Mutating a nanobody against a BON domain protein

The target is a BON domain protein from Symmachiella, possibly a single domain of it: MPGLVREDRKRNRLNSRDAEIEESVLENLRATSISFGESIACQCQDGRLVLTGTLPSYYHKQLAQEIAGQVEGVRVVINQIQVDFAKSSRPR

The starting binder is a nanobody, numbered sequentially along its chain rather than by an antibody scheme: EVQLVESGGGLVQAGESLRLSCAASGSTSNILLWGWYRQPPGKQREGVAAIFKSDTAIYAESVKGRFAISKANAKNTVYLQMNSLRPEDTAVYYCKVLRNAKGYWGQGTQVTVSS

Every structure here is a model of target and binder together, and every binding outcome is a prediction drawn from such models, not a measurement.

1. Can you tell whether p.Phe52Arg + p.Ile58Leu improves or worsens binding? It is predicted to worsen it greatly. In the binder's CDR2, Phe52 lies against the target's helical Leu63, Glu66 and Ile67, and Ile58 against its Tyr59, Gln62 and Leu63. The variant has no reliable placement, so its contacts cannot be read. Arginine plausibly brings unwelcome charge to a largely greasy patch, though leucine's different branching may also matter. The starting design remains the parent sequence.

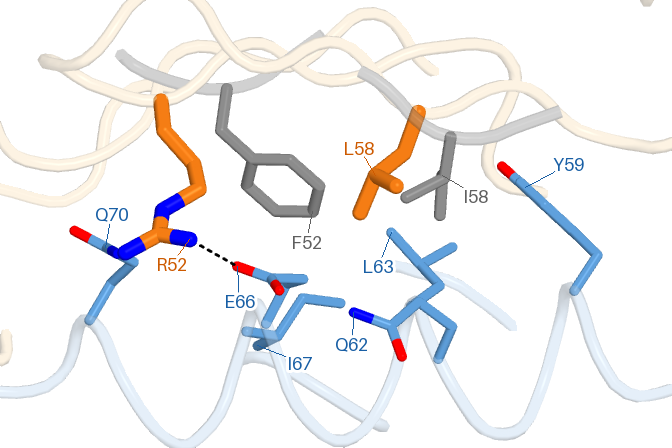
Binder mutations p.Phe52Arg + p.Ile58Leu near target Tyr59, Leu63, Glu66 and Ile67, with old side chains gray, new ones orange and target residues blue. These views use one predicted model apiece and draw its polar contacts as dashes; some don't hold up in repeat predictions, and the text doesn't count them.

2. Would p.Ala101Val + p.Lys102Met make the binder hold the target any differently from the parent sequence? Yes, more weakly, by prediction. In CDR3, valine rests on target Glu27 as alanine did, and methionine, like lysine, only grazes target Ala31. The contacts do not explain the decline, and both mutations are dropped.

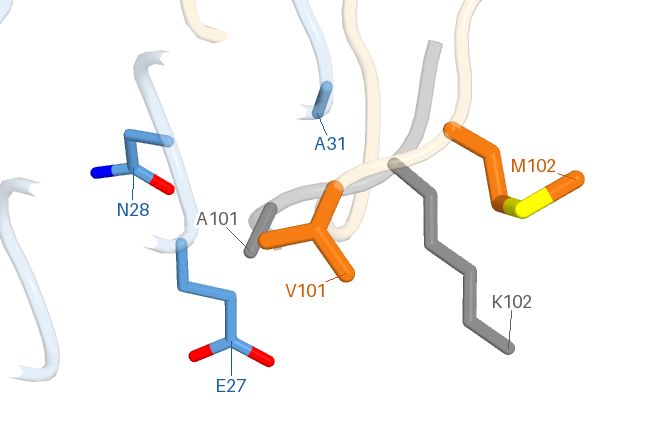
Binder mutations p.Ala101Val + p.Lys102Met near target Glu27, Asn28 and Ala31.

3. Is binding enhanced by p.Leu32Tyr + p.Ala50Ser + p.Tyr59Ala? No, it is predicted to be sharply diminished. In CDR1, Leu32 lay against target Gln70, whereas tyrosine hydrogen bonds to target Asn28. In CDR2, Ser50 bonds to target Tyr59, which binder position 59 only brushes before and after. Binder Leu98 also gains contact with target Thr32. New hydrogen bonds need not be a net gain, perhaps because polar groups must shed water to form them. The parent sequence stays.

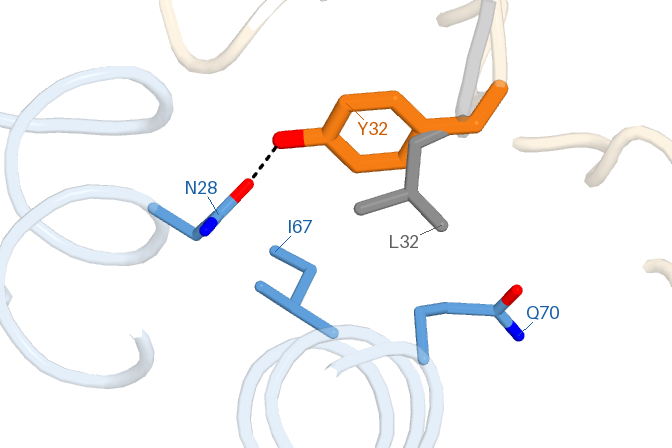
Binder mutation p.Leu32Tyr near target Asn28, Ile67 and Gln70.

4. Would the p.Leu33Phe + p.Ile58Val variant outcompete the parent sequence? Plausibly not; they look evenly matched in the models. In CDR1, phenylalanine keeps leucine's contact with target Ile67 and adds target Thr32. The shorter Val58 keeps target Tyr59 and Gln62 but loses Leu63. A gain may offset a loss, or both hydrophobic swaps may matter little. Neither is kept.

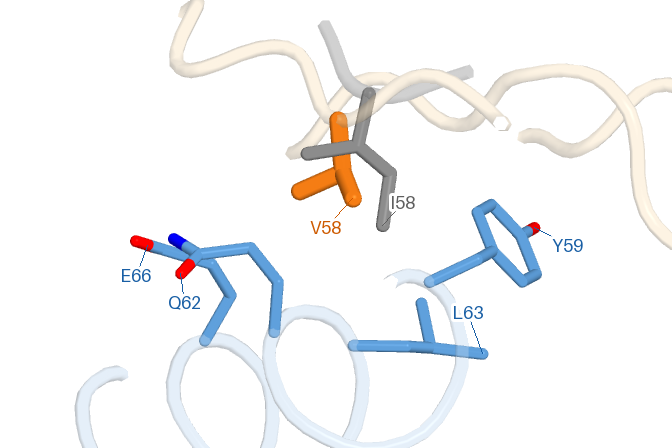
Binder mutation p.Ile58Val near target Tyr59, Gln62, Leu63 and Glu66.

5. Can you tell whether p.Ser54Thr + p.Thr56Val + p.Lys102Gln helps or hurts binding? Neither; the prediction looks neutral. In CDR2, two glancing contacts become closer: Thr54 hydrogen bonds to target Gln70, and Val56 settles against target Glu66. Gln102 skims target Ala31 as lysine did. The added contacts bring no evident benefit, and the parent sequence is unchanged.

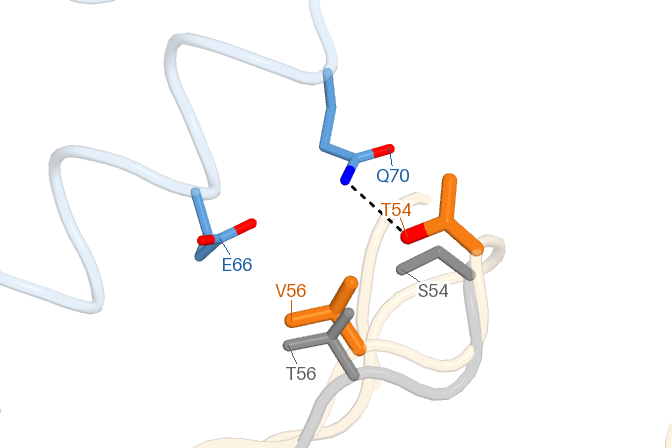
Binder mutations p.Ser54Thr + p.Thr56Val near target Glu66 and Gln70.

6. Would p.Leu33Gly + p.Thr56Met + p.Tyr59Trp change how tightly the binder holds? No, its predicted binding is essentially no different. Glycine gives up Leu33's contact with target Ile67, but binder Leu98 now reaches that residue, possibly compensating. Met56 leans on target Glu66, which threonine hardly met, and Trp59 remains at the fringe of target Tyr59. Position 33 seems tolerant of both large and tiny residues. Nothing is carried forward.

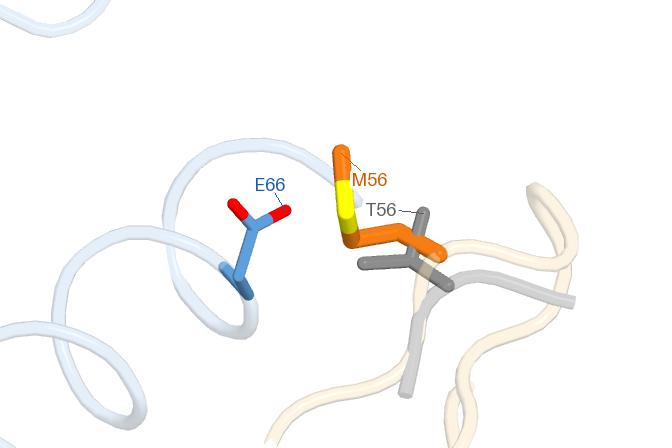
Binder mutation p.Thr56Met near target Glu66.

7. Is binding enhanced by p.Leu32Ser + p.Thr56Pro + p.Leu98Tyr? No, it is expected to fall steeply. In the parent sequence, Leu32 meets target Gln70, Thr56 brushes target Glu66, and Leu98 in CDR3 rests on target Asn28 and Ala31. The variant cannot be placed with confidence. Serine removes hydrophobic surface, proline constrains the loop and tyrosine adds bulk, so any of them could be responsible. All are discarded.

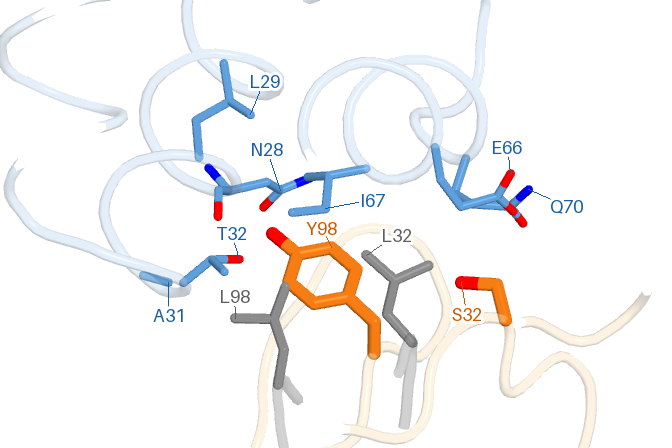
Binder mutations p.Leu32Ser + p.Leu98Tyr near target Asn28, Ala31, Thr32 and Gln70.

8. Would p.Ala50Arg + p.Ile58Asp outcompete the parent sequence? No, it is predicted to lose by a wide margin. Ala50 sits just within reach of target Tyr59 and Leu63, both of which Ile58 covers. The variant finds no dependable binding position. Burying charges against aromatic and aliphatic side chains is costly, which is a likely explanation, and the pair is set aside.

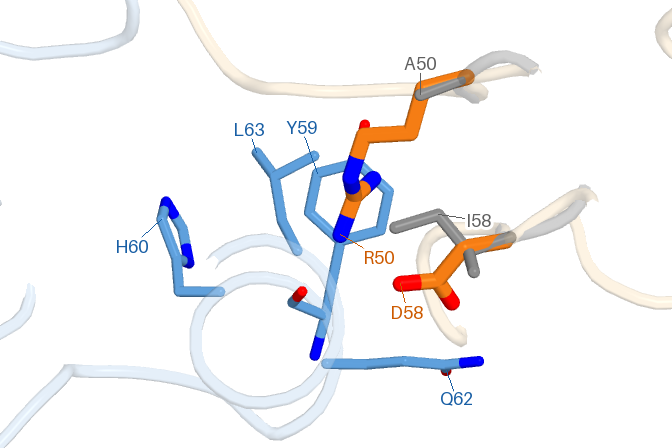
Binder mutations p.Ala50Arg + p.Ile58Asp, with the variant laid onto the parent sequence's pose, near target Tyr59, His60, Gln62 and Leu63.

9. Can you tell whether p.Tyr59Phe + p.Leu98Ala + p.Gly103Arg improves or worsens binding? It improves it, according to the models. In CDR3, Gly103 only grazed target Ala31, whereas arginine hydrogen bonds to the backbone of target Arg30 and lies along Ala31, Thr32, Ser33 and Ile34. Ala98 gives up leucine's snug fit for light contact with target Ala31 and Thr32, and Phe59 brushes target Tyr59 and Gln62. Binder Lys96 loses its bond to the target's Ala31 backbone, and binder Leu32 shifts from target Gln70 to Asn28. CDR3 may be seated better, though no mutation can be credited alone. This becomes the parent sequence.

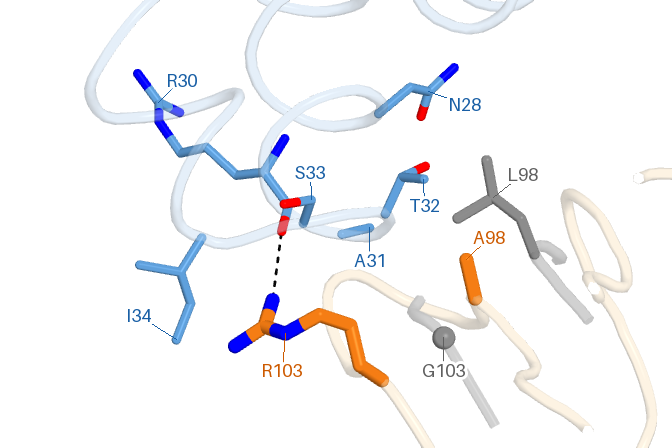
Binder mutations p.Leu98Ala + p.Gly103Arg near target Asn28, Arg30, Ala31, Thr32, Ser33 and Ile34.

10. Would p.Leu32Tyr + p.Ser54Asn bind any differently from this parent sequence? Yes, far more weakly in the prediction. Tyrosine keeps leucine's contact with target Asn28 and adds a hydrogen bond to its backbone. Ser54, however, bonds to target Gln70 in the parent sequence, and asparagine scarcely reaches it. That lost bond may matter, but Tyr32 also accompanied the large decline in round 3. Both mutations are dropped.

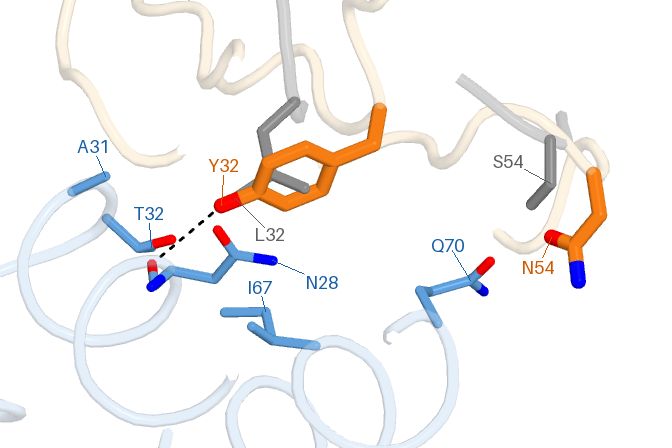
Binder mutations p.Leu32Tyr + p.Ser54Asn near target Asn28, Thr32 and Gln70.

11. Is binding enhanced by p.Leu32Pro + p.Ser54Ala + p.Ala101Gly? No, the modeled binding is greatly diminished. Pro32 loses target Asn28, and Ala54 lacks the hydroxyl that bonded to target Gln70; neither keeps a steady contact. Position 101 skims target Ala31 either way. Losing a hold in both CDR1 and CDR2 is the probable cost, and the parent sequence stands.

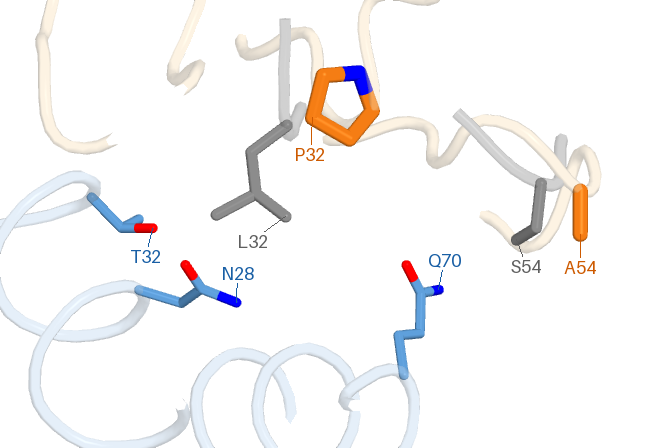
Binder mutations p.Leu32Pro + p.Ser54Ala near target Asn28, Thr32 and Gln70.

12. Would p.Lys102Gly + p.Arg103Pro outcompete the parent sequence? Yes, the models suggest it would. Gly102 stays marginal to target Ala31, as lysine was. Pro103 rests on target Thr32, giving up arginine's bond to the Arg30 backbone and its wider reach. The contacts alone do not explain the gain. Glycine and proline often suit tight turns, so the pair may favor a loop shape that fits the target. The variant becomes the parent sequence.

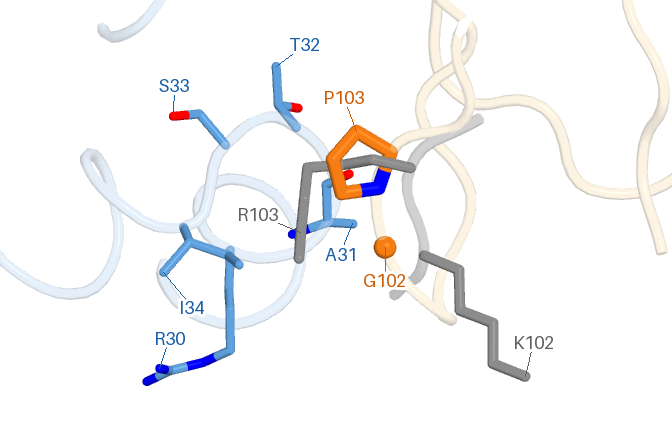
Binder mutations p.Lys102Gly + p.Arg103Pro near target Arg30, Ala31, Thr32, Ser33 and Ile34.

13. Can you tell whether p.Phe52Tyr + p.Ile58Val strengthens or weakens binding? It is predicted to weaken it severely. Phe52 now spans target Leu63, Glu66, Ile67 and Gln70, with Ile58 still on target Tyr59, Gln62 and Leu63. The variant has no trustworthy pose. Because Val58 was tolerated in round 4, suspicion falls on tyrosine's added hydroxyl, although that round had a different parent sequence and partner mutation. Neither change is kept.

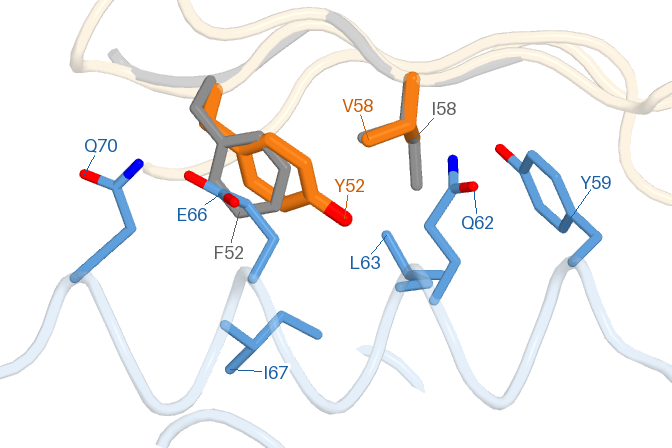
Binder mutations p.Phe52Tyr + p.Ile58Val, with the variant laid onto the parent sequence's pose, near target Tyr59, Leu63, Glu66, Ile67 and Gln70.

14. Would p.Ser54Asn + p.Ile58Tyr alter the binder's hold? Yes, it is expected to be much weaker. The binder adopts a different pose, with Asn54 bonding to target Gln80 instead of Gln70. Tyr58 leaves isoleucine's patch to lie against target Val50 and Ile78, bond to Gln80 and, through its backbone, bond to Gln45. The original site may not accommodate so large a ring, or may need serine's bond. The parent sequence is retained.

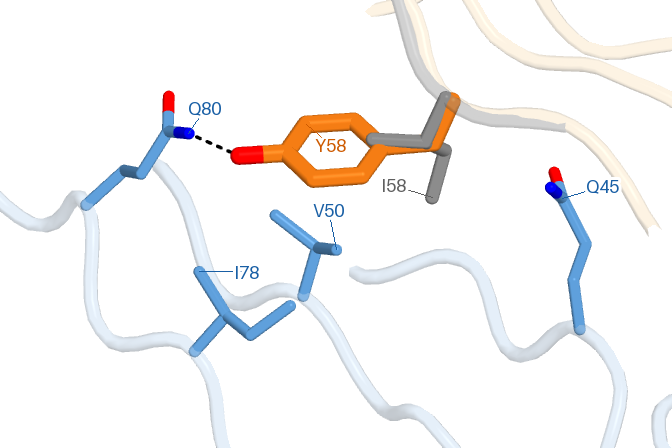
Binder mutation p.Ile58Tyr, with the old binder laid onto the new pose, near target Gln45, Val50, Ile78 and Gln80.

15. Is binding enhanced by p.Leu32Gly + p.Ile58Val + p.Phe59Tyr? No, the prediction is far poorer. Glycine removes the side chain that met target Asn28, valine shortens the one covering target Leu63, and tyrosine restores a hydroxyl at the edge of target Tyr59 and Gln62. No convincing complex emerges. Every Leu32 replacement has accompanied a large decline, making it a suspect, but Val58 has also fared badly in both appearances on this parent sequence. All three are discarded.

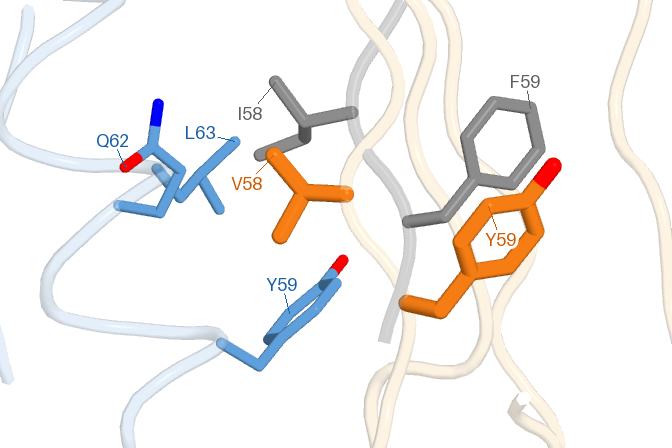
Binder mutations p.Ile58Val + p.Phe59Tyr near target Tyr59, Gln62 and Leu63.

16. Would p.Ala57Thr + p.Arg99Gln outcompete the parent sequence? Yes, it is predicted to come out ahead. In CDR3, Arg99 only brushed target Ala31, whereas Gln99 forms a backbone-to-backbone hydrogen bond with it. Position 57 in CDR2 has no steady target contact before or after, yet neighboring Thr56 gains a bond to target Gln70. Both effects seem indirect, perhaps small adjustments of the loops, and their shares cannot be separated. Both mutations are kept.

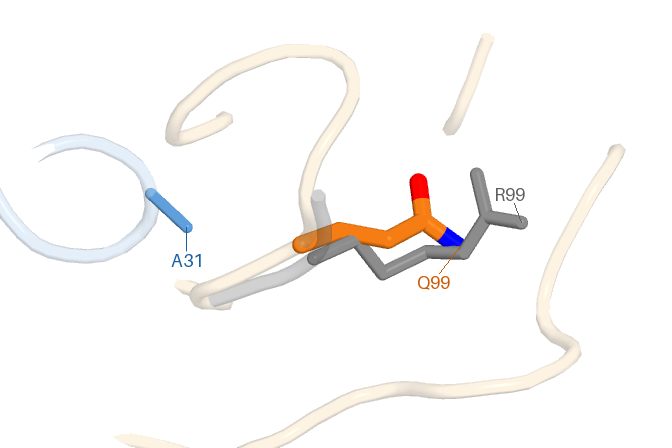
Binder mutation p.Arg99Gln near target Ala31.

The round 16 variant is the best overall, with a confidently modeled interface and far better predicted binding than the start. It carries p.Ala57Thr + p.Tyr59Phe + p.Leu98Ala + p.Arg99Gln + p.Lys102Gly + p.Gly103Pro.

Its sequence is: EVQLVESGGGLVQAGESLRLSCAASGSTSNILLWGWYRQPPGKQREGVAAIFKSDTTIFAESVKGRFAISKANAKNTVYLQMNSLRPEDTAVYYCKVAQNAGPYWGQGTQVTVSS

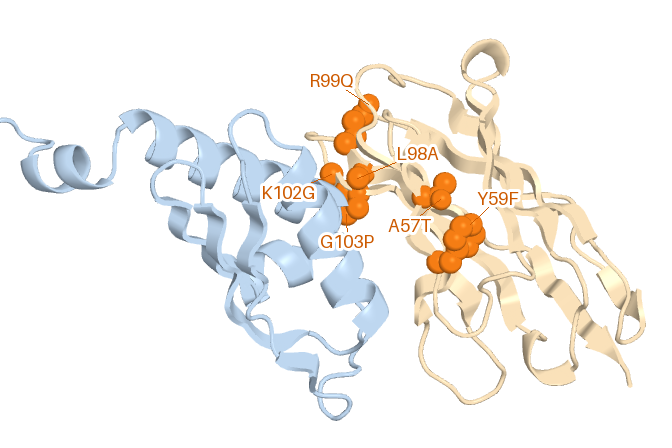
The whole final complex, with the target pale blue, the binder pale orange and side chains that differ from the start as orange spheres.

What does this target want? On its helical surface from Tyr59 to Gln70, the predictions favor hydrophobic binder residues, Phe52 and Ile58, with the small hydroxyl side chains of Ser54 and Thr56 bonding to target Gln70. The backbone of binder Ala49 and Ala50 bonds to target Tyr59, and framework Gln44 to the backbone of target Ser89. In CDR1, the models favor Leu32 against target Asn28, while position 33, beside target Thr32 and Ile67, is more forgiving.

Around target Ala31 and Thr32, the predictions favor a close-fitting CDR3, with compact Ala98 and Pro103 against the surface and Gly102 beside the proline. Binder Lys96 and the backbone of Gln99 bond to the target's backbone there, and Asn100 bonds to target Glu27.

The predictions argue against charge at binder positions 50, 52 and 58, tyrosine at 52 or 58, replacing Leu32, and losing the hydroxyl at 54. Each warning rests on mutations made in combination, so it is an inference. Extra contacts alone are no guarantee of better predicted binding.